The site on this bacterial YdhG-like domain-containing protein posed a mixed chemical problem: a binder had to cover a patch rich in tyrosines while accommodating the arginines, glutamates and exposed backbone around it.

Target sequence: MATAKQPVTAPTVISVDDFLAGNPDERRRADAGRLRAIMGELTGEPAVMWGPSIVGFGSYHYTYESGRSGDAPLVGFSPRKQNLVLYLTGGGLEERDDALLARLGPHRAGQGCIYLRRLDDVDESVLRQLIERTVQVHRGVDGGSGR

Starting minibinder, 69 residues: MTEEELKAGIAEIARRKDPDFIRKVKELAERFARENGMSPKDARMAKIMSEFYYSAEADALALLEEAAQ

The predicted pose of the binder on its target:
Amino acid sequence: MATAKQPVTAPTVISVDDFLAGNPDERRRADAGRLRAIMGELTGEPAVMWGPSIVGFGSYHYTYESGRSGDAPLVGFSPRKQNLVLYLTGGGLEERDDALLARLGPHRAGQGCIYLRRLDDVDESVLRQLIERTVQVHRGVDGGSGR
Amino acid sequence: MTEEELKAGIAEIARRKDPDFIRKVKELAERFARENGMSPKDARMAKIMSEFYYSAEADALALLEEAAQ
Repeated sequence: MATAKQPVTAPTVISVDDFLAGNPDERRRADAGRLRAIMGELTGEPAVMWGPSIVGFGSYHYTYESGRSGDAPLVGFSPRKQNLVLYLTGGGLEERDDALLARLGPHRAGQGCIYLRRLDDVDESVLRQLIERTVQVHRGVDGGSGR
Repeated sequence: MTEEELKAGIAEIARRKDPDFIRKVKELAERFARENGMSPKDARMAKIMSEFYYSAEADALALLEEAAQ
């Protein structure tokens, strides 16, 4: 029922630096370093570990109608063994007329993630626009978020 | 379908290392949302969170496999 369900995307105190440096793959470390710089720049937020393997930037809160809720990073990434996962929630990644996504280069897209082999395979300018679009959706910067 | 059943199904997709996991996780989350009468907004969030759950499970399994051999 009301079981103690721990969200996998909750922030942790695990060091991002230690996590990234611990990856034995030099190319993954290089891609992760670039993503950390890009996402940090576009969010203005520090990198924080979410669960064991997600590097996240900022946060937003979601609530189901059932009352269940949780938090997720505005954007984030995970340097997995087989791919580089980008967490770009709320951006409509499956929309058939997403002109930005269509220009990215080789990828797979899910409901809130993009799966890449390497950052060098895609257009960084398009990638930056996808990240910025996602951040703007969550923050409503021009929509009067007014903090 | 209960949330426990959803998570178990996601874990099985991860355990099999299914190359079609994006579609299968989506379909499982859609079934979960439909059977629980979720609104379109909540159903979209359930699909997104199911991908996050898959990622966490896949990474945990990779760590266990490295520790075993």

All structures and binding outcomes here are computed predictions, with no assay behind them. In the starting model, the binder's third helix made most of the contacts, with help from the first two helices and the loops. Each mutant was compared with the parent sequence, meaning the best design up to that point. Residues are the binder's unless marked as the target's.

## Pro19Ile/Ala58Gly

With Pro19Ile/Ala58Gly included, the binder was predicted to fall far short of the parent sequence. Pro19, in a loop, had made a backbone hydrogen bond to target Arg108, while Ala58 in helix 3 only grazed target Arg80. The mutant could not be placed reliably, and either substitution may have loosened the backbone.

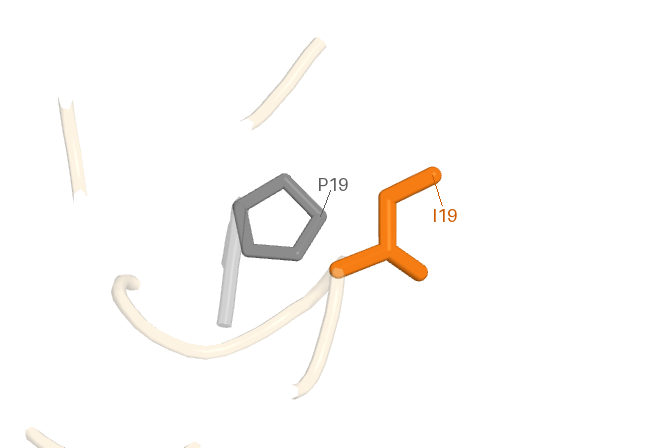
Pro19Ile overlaid on the parent pose, with the old side chain gray, the new one orange, and no target residue (blue in other close-ups) near enough to draw. The close-ups each come from a single predicted structure, whose polar contacts are dashed; some don't hold up in repeat predictions, and the text doesn't count them.

## Ala46Gly

Ala46Gly made predicted binding much worse. Ala46 in helix 3 had merely brushed target Tyr64, so contacts hardly explained the loss of a dependable pose. Glycine's flexibility may have destabilized the helix.

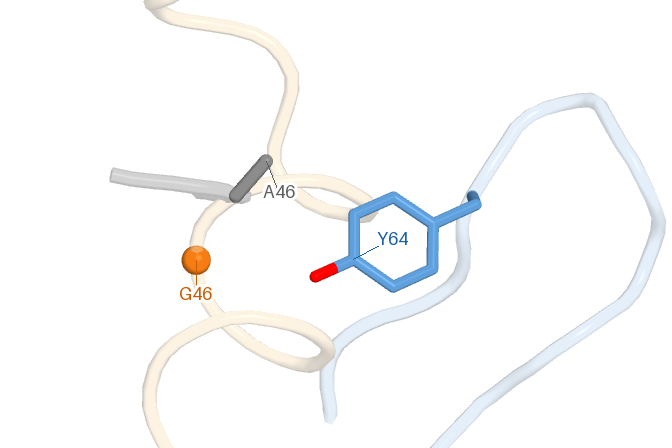
Ala46Gly overlaid on the parent pose, beside target Tyr64.

## Asp59Ala

Modelled target engagement was greatly reduced by Asp59Ala. This helix 3 aspartate had hydrogen-bonded to target Ser53 and formed a salt bridge with target Arg80. A methyl group can do neither, which probably explained why no convincing complex emerged.

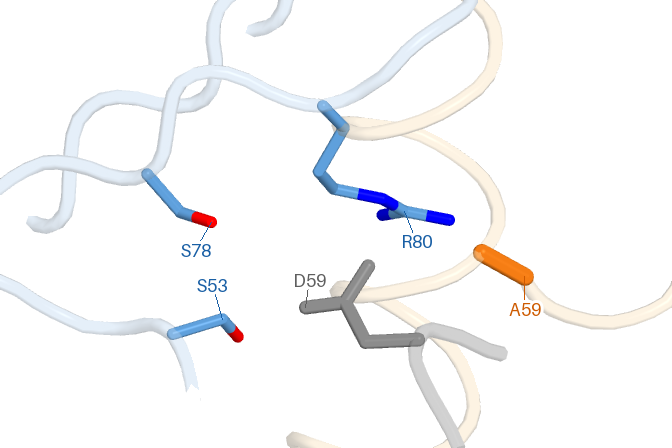
Asp59Ala overlaid on the parent pose, with target Ser53, Ser78 and Arg80.

## Pro19Trp

The Pro19Trp mutant was expected to bind far more weakly than the parent sequence. Its placement was uncertain, this time with only the proline replaced. I suspect the ring's constraint held the loop in shape for its backbone bond to target Arg108.

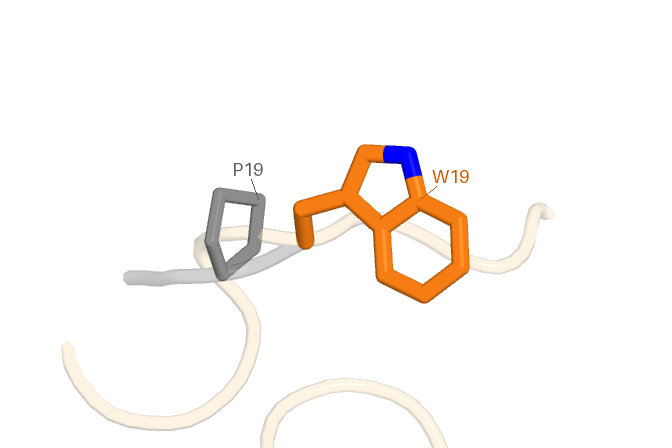
Pro19Trp overlaid on the parent pose, with no target residue in drawing range.

## Ile22Leu/Asp59Gly

Ile22Leu/Asp59Gly pushed predicted binding sharply downward. Ile22 in helix 2 had rested against target Arg108 and Tyr115. Leucine altered its branching while glycine removed the carboxylate facing target Arg80, and the mutant, which lacked a reliable pose, could not separate these effects.

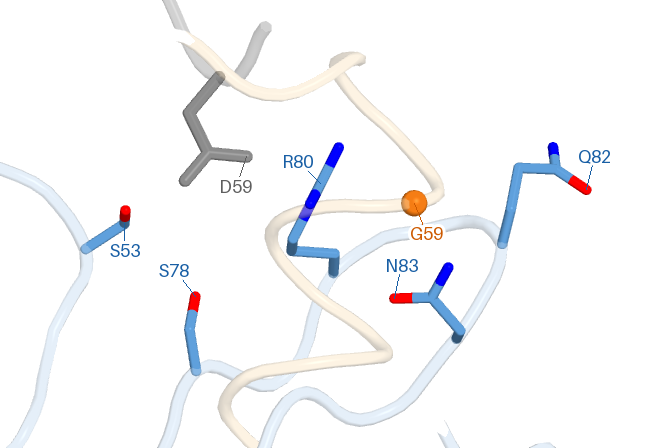
Asp59Gly overlaid on the parent pose, near target Ser53 and Arg80.

## Asp42Leu

Carrying Asp42Leu, the binder was predicted to underperform the parent sequence badly. Asp42, early in helix 3, had lain against target Tyr64 and hydrogen-bonded to the backbone of target Glu65, despite their like charges. Leucine gave no trustworthy pose, suggesting that the small polar group was worth the repulsion.

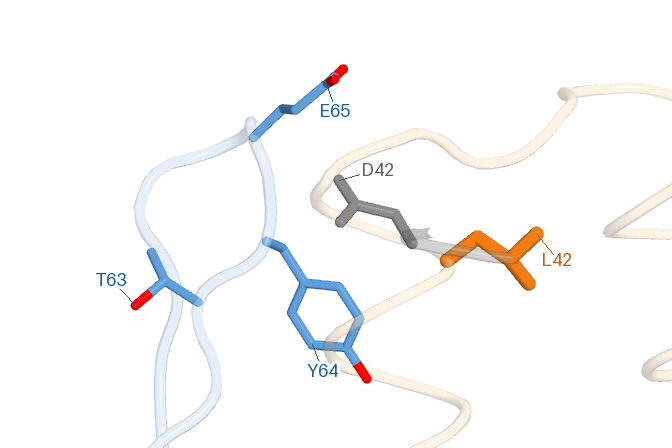
Asp42Leu overlaid on the parent pose, with target Thr63, Tyr64 and Glu65.

## Glu57Val

Glu57Val made predicted binding much better and was carried forward. Neither side chain at this helix 3 position touched the target steadily. Elsewhere, Met49 gained packing against target Tyr60, and Glu51 lost a hydrogen bond to the backbone of target Gly112. These changes did not readily explain the gain; valine may have helped the binder's own packing or charge balance.

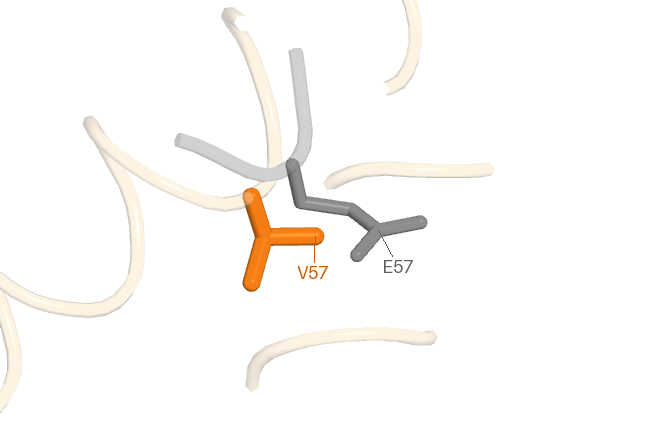
Glu57Val, with no target residue close enough to show.

## Asp59Gly

Relative to the new parent sequence, Asp59Gly greatly reduced computed engagement. Glycine gave up the hydrogen bond to target Ser53 and the salt bridge to target Arg80. The binder shifted, separating Pro19 and Ile22 from target Arg108 and Phe21 from target Tyr115, as though the aspartate had anchored its orientation.

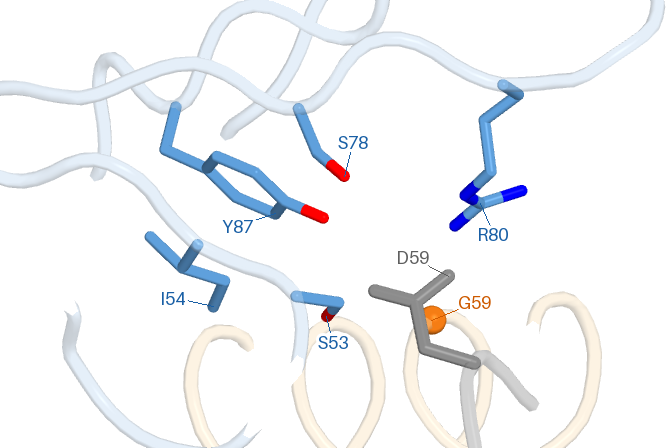
Asp59Gly with target Ser53, Arg80 and Tyr87.

## Arg44His/Lys47Arg

Weaker binding was expected of Arg44His/Lys47Arg than of the parent sequence. In helix 3, position 44 exchanged a salt bridge with target Glu94 for a hydrogen bond and packing, while Arg47 added a hydrogen bond to target Gln111. Histidine is mostly neutral, so the lost charge pair may have outweighed the additions, though neither substitution was tested alone.

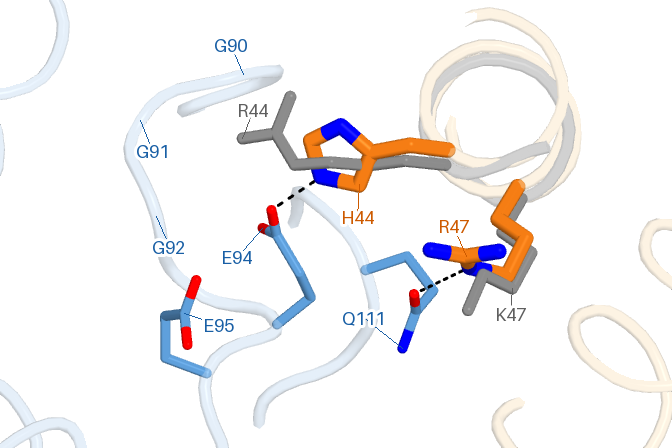
Arg44His/Lys47Arg with target Glu94 and Gln111.

## Ile48Val/Glu51Lys

Ile48Val/Glu51Lys drove modelled binding steeply down. In the middle of helix 3, Ile48 had contacted target Thr89 and Gln111, and Glu51 had hydrogen-bonded to target Tyr115 and the backbone of target Gln111 and Cys113. No credible pose remained. Valine offers less surface and lysine cannot accept hydrogen bonds, so both could have contributed.

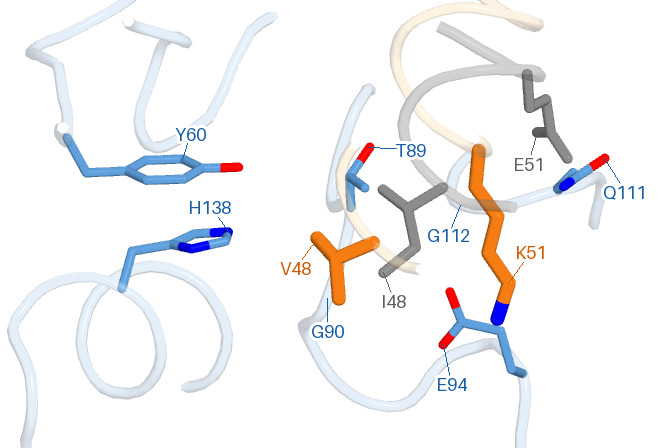
Ile48Val/Glu51Lys with target Thr89, Gln111 and Gly112.

## Ile48Ser/Leu63Val

With Ile48Ser/Leu63Val in place, the binder was predicted to trail the parent sequence. Ser48 traded isoleucine's packing for a hydrogen bond to the backbone of target Gln111, and Val63, late in helix 3, lost leucine's contact with target Pro52. The new bond apparently did not repay the nonpolar surface removed.

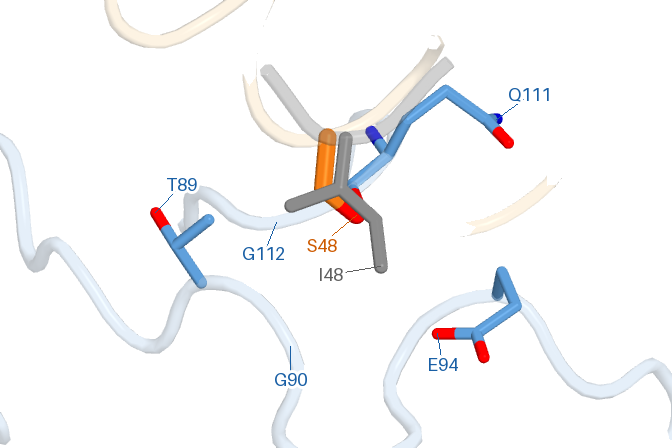
Ile48Ser with target Thr89, Glu94 and Gln111.

## Glu3Ile/Ile22Met

Glu3Ile/Ile22Met made the binder worse in prediction. Ile3 in helix 1 still touched target Arg68 but could not keep the salt bridge. Met22 retained packing against target Arg108 and Tyr115, although Pro19 lost its bond to that arginine. Either loss could have mattered.

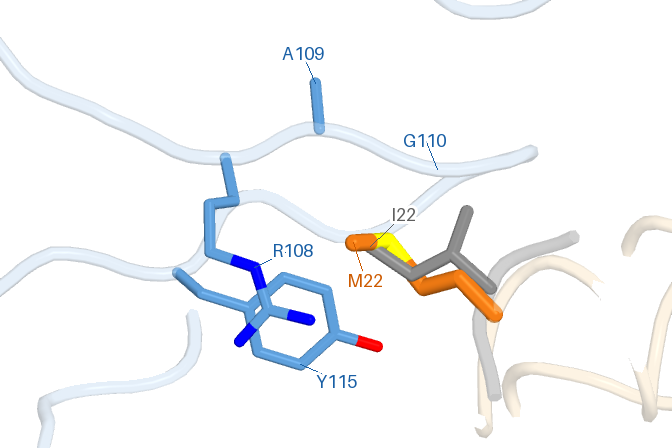
Ile22Met with target Arg108 and Tyr115.

## Ile22Glu/Ser39Asp

Predicted engagement fell far below that of the parent sequence with Ile22Glu/Ser39Asp. Glu22 abandoned the packing against target Arg108 and Tyr115, and Asp39, in a loop, put a negative charge near target Glu65. The binder moved, also breaking the salt bridge between Glu3 and target Arg68. Both new acids looked poorly suited to their surroundings.

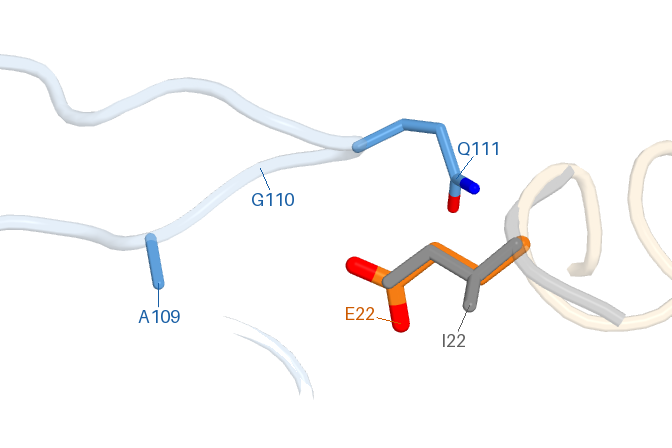
Ile22Glu with target Ala109, Gly110 and Gln111, the parent overlaid on the new pose.

## Asp42Glu

The Asp42Glu mutant was expected to bind much more weakly. Glutamate kept the contact with target Tyr64 and the bond to the backbone of target Glu65, but Met38, Met49 and Glu3 lost packing against target Tyr64, Tyr60 and Arg68, respectively. Accommodating one extra methylene may have eased these residues away.

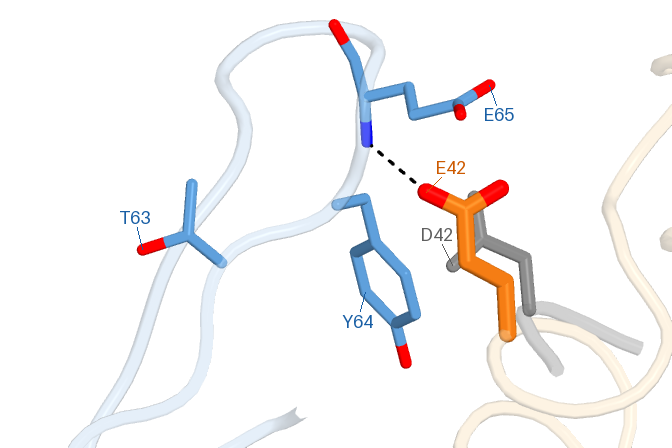
Asp42Glu with target Thr63, Tyr64 and Glu65.

## Glu51Asn/Ser55Trp

Glu51Asn/Ser55Trp sent computed binding a long way down. The shorter Asn51 scarcely reached glutamate's former partners. One helical turn along, Trp55 gained contacts with target Val85 and Tyr115 but forfeited serine's hydrogen bonds to target Arg80. Added bulk seemed a poor substitute for this polar network.

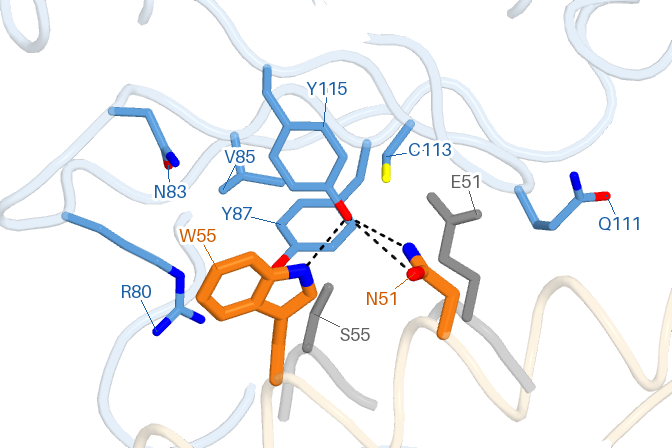
Glu51Asn/Ser55Trp with target Arg80, Val85, Gln111, Cys113 and Tyr115.

## Phe21Lys/Glu66Ala

A binder bearing Phe21Lys/Glu66Ala was predicted to underperform the parent sequence. Lys21 in helix 2 lost the aromatic contact with target Tyr115, and Pro19 and Ile22 let go of target Arg108. Glu66 in helix 3 had only skimmed target Lys81, which made position 21 the likelier, though unproven, cause.

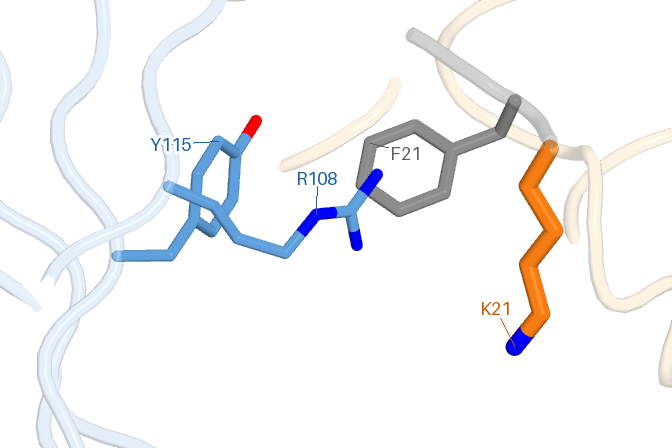
Phe21Lys with target Arg108 and Tyr115.

## Ile22Met/Ala46Gln

Ile22Met/Ala46Gln made modelled binding far worse. There was no dependable pose to inspect. Glutamine may have crowded target Tyr64 where alanine had fitted, or flexible methionine may have supported target Arg108 and Tyr115 less well than isoleucine.

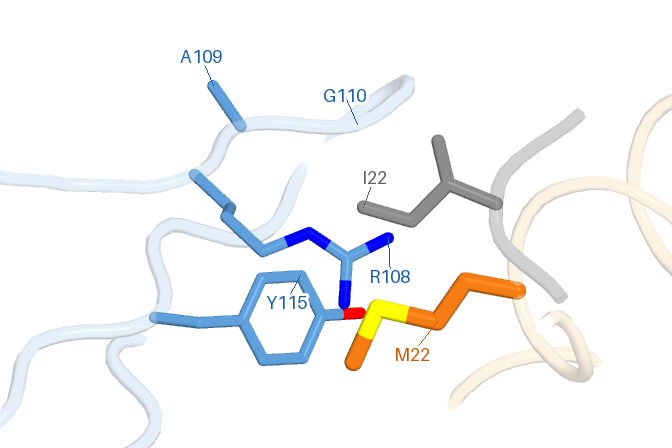
Ile22Met overlaid on the parent pose, with target Arg108 and Tyr115.

## Glu3Leu

The effect of Glu3Leu was a large drop in predicted engagement. Leucine kept neither the salt bridge nor the packing with target Arg68, and Met49 and Phe52 lost contact with target Tyr60 and Thr9, respectively. Together with the earlier isoleucine, this suggested that position 3 needed its charge.

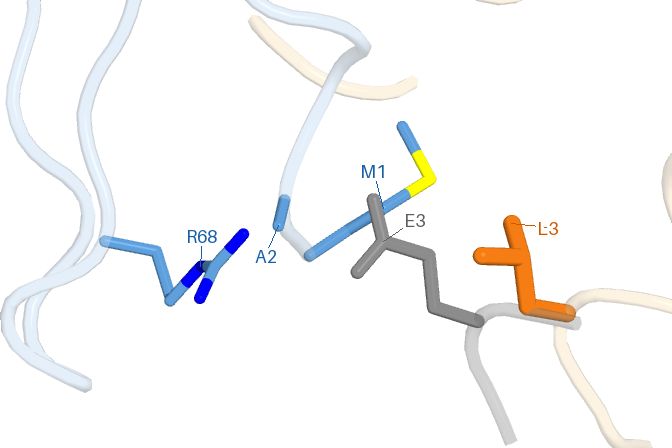
Glu3Leu with target Met1, Ala2 and Arg68.

## Asp59Gly/Ala62Glu

The Asp59Gly/Ala62Glu mutant was expected to bind far more tightly than the parent sequence, and both substitutions were kept. Gly59 again surrendered the bonds to target Ser53 and Arg80. One turn along, however, where alanine had made no steady contact, Glu62 lay against target Arg80 and Lys81 and hydrogen-bonded to the latter's backbone. Ser55 gained a hydrogen bond to target Tyr87, and Leu63 reached target Phe19.

Since Asp59Gly alone had fared so badly in the same parent sequence, Glu62 accounted for the reversal, perhaps by restoring an acid beside this basic patch. Whether glycine helped in its company remained untested.

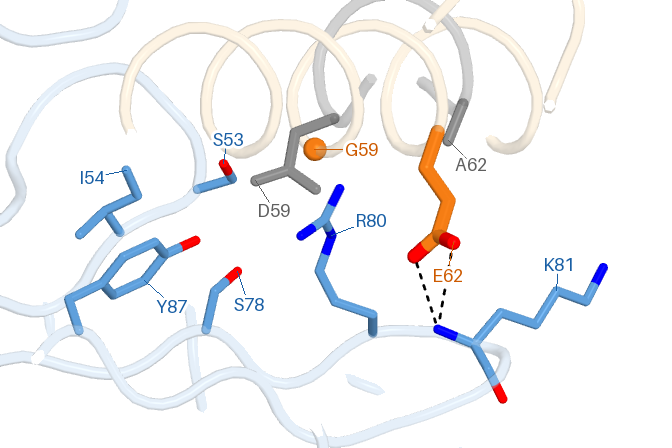
Asp59Gly/Ala62Glu with target Ser53, Arg80, Lys81 and Tyr87.

The best design overall, predicted to bind far better than the start, carried Glu57Val/Asp59Gly/Ala62Glu: MTEEELKAGIAEIARRKDPDFIRKVKELAERFARENGMSPKDARMAKIMSEFYYSAVAGALELLEEAAQ

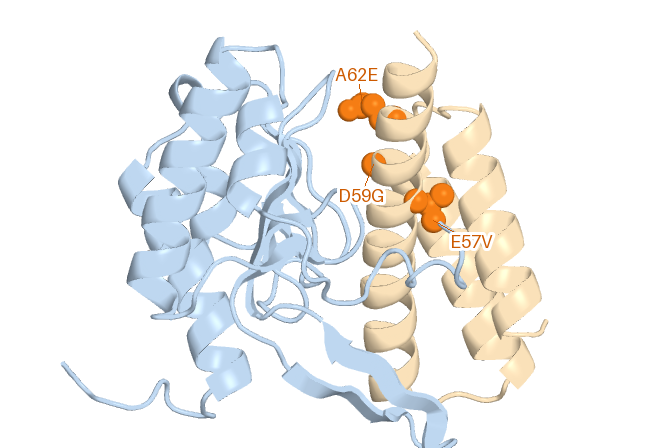
The final complex, with the target pale blue, the binder pale orange and the side chains that differ from the start as orange spheres.

For this target, the predictions favored a nonpolar face on helix 3: Met45 and Met49 against target Tyr62 and its neighboring tyrosines, Ile48 against target Thr89, Phe52 against target Ile54, Pro73 and Tyr87, and Leu63 against target Pro52. Hydrophobic Phe21 and Ile22 covered target Tyr115.

Around that face, they favored precisely placed polar groups: a short aspartate at 42, glutamate at 51, serine at 55, arginine at 44 and an acid near target Arg80, from position 59 or 62. Glu3 was also preferred, although it made no steady contact in the final model. Pro19, Ala46 and Val57 mattered despite little side-chain contact with the target. The predictions argued against lengthening residue 42, putting charges at 21 or 22, shrinking the nonpolar contacts, or removing the acid beside target Arg80 without supplying another.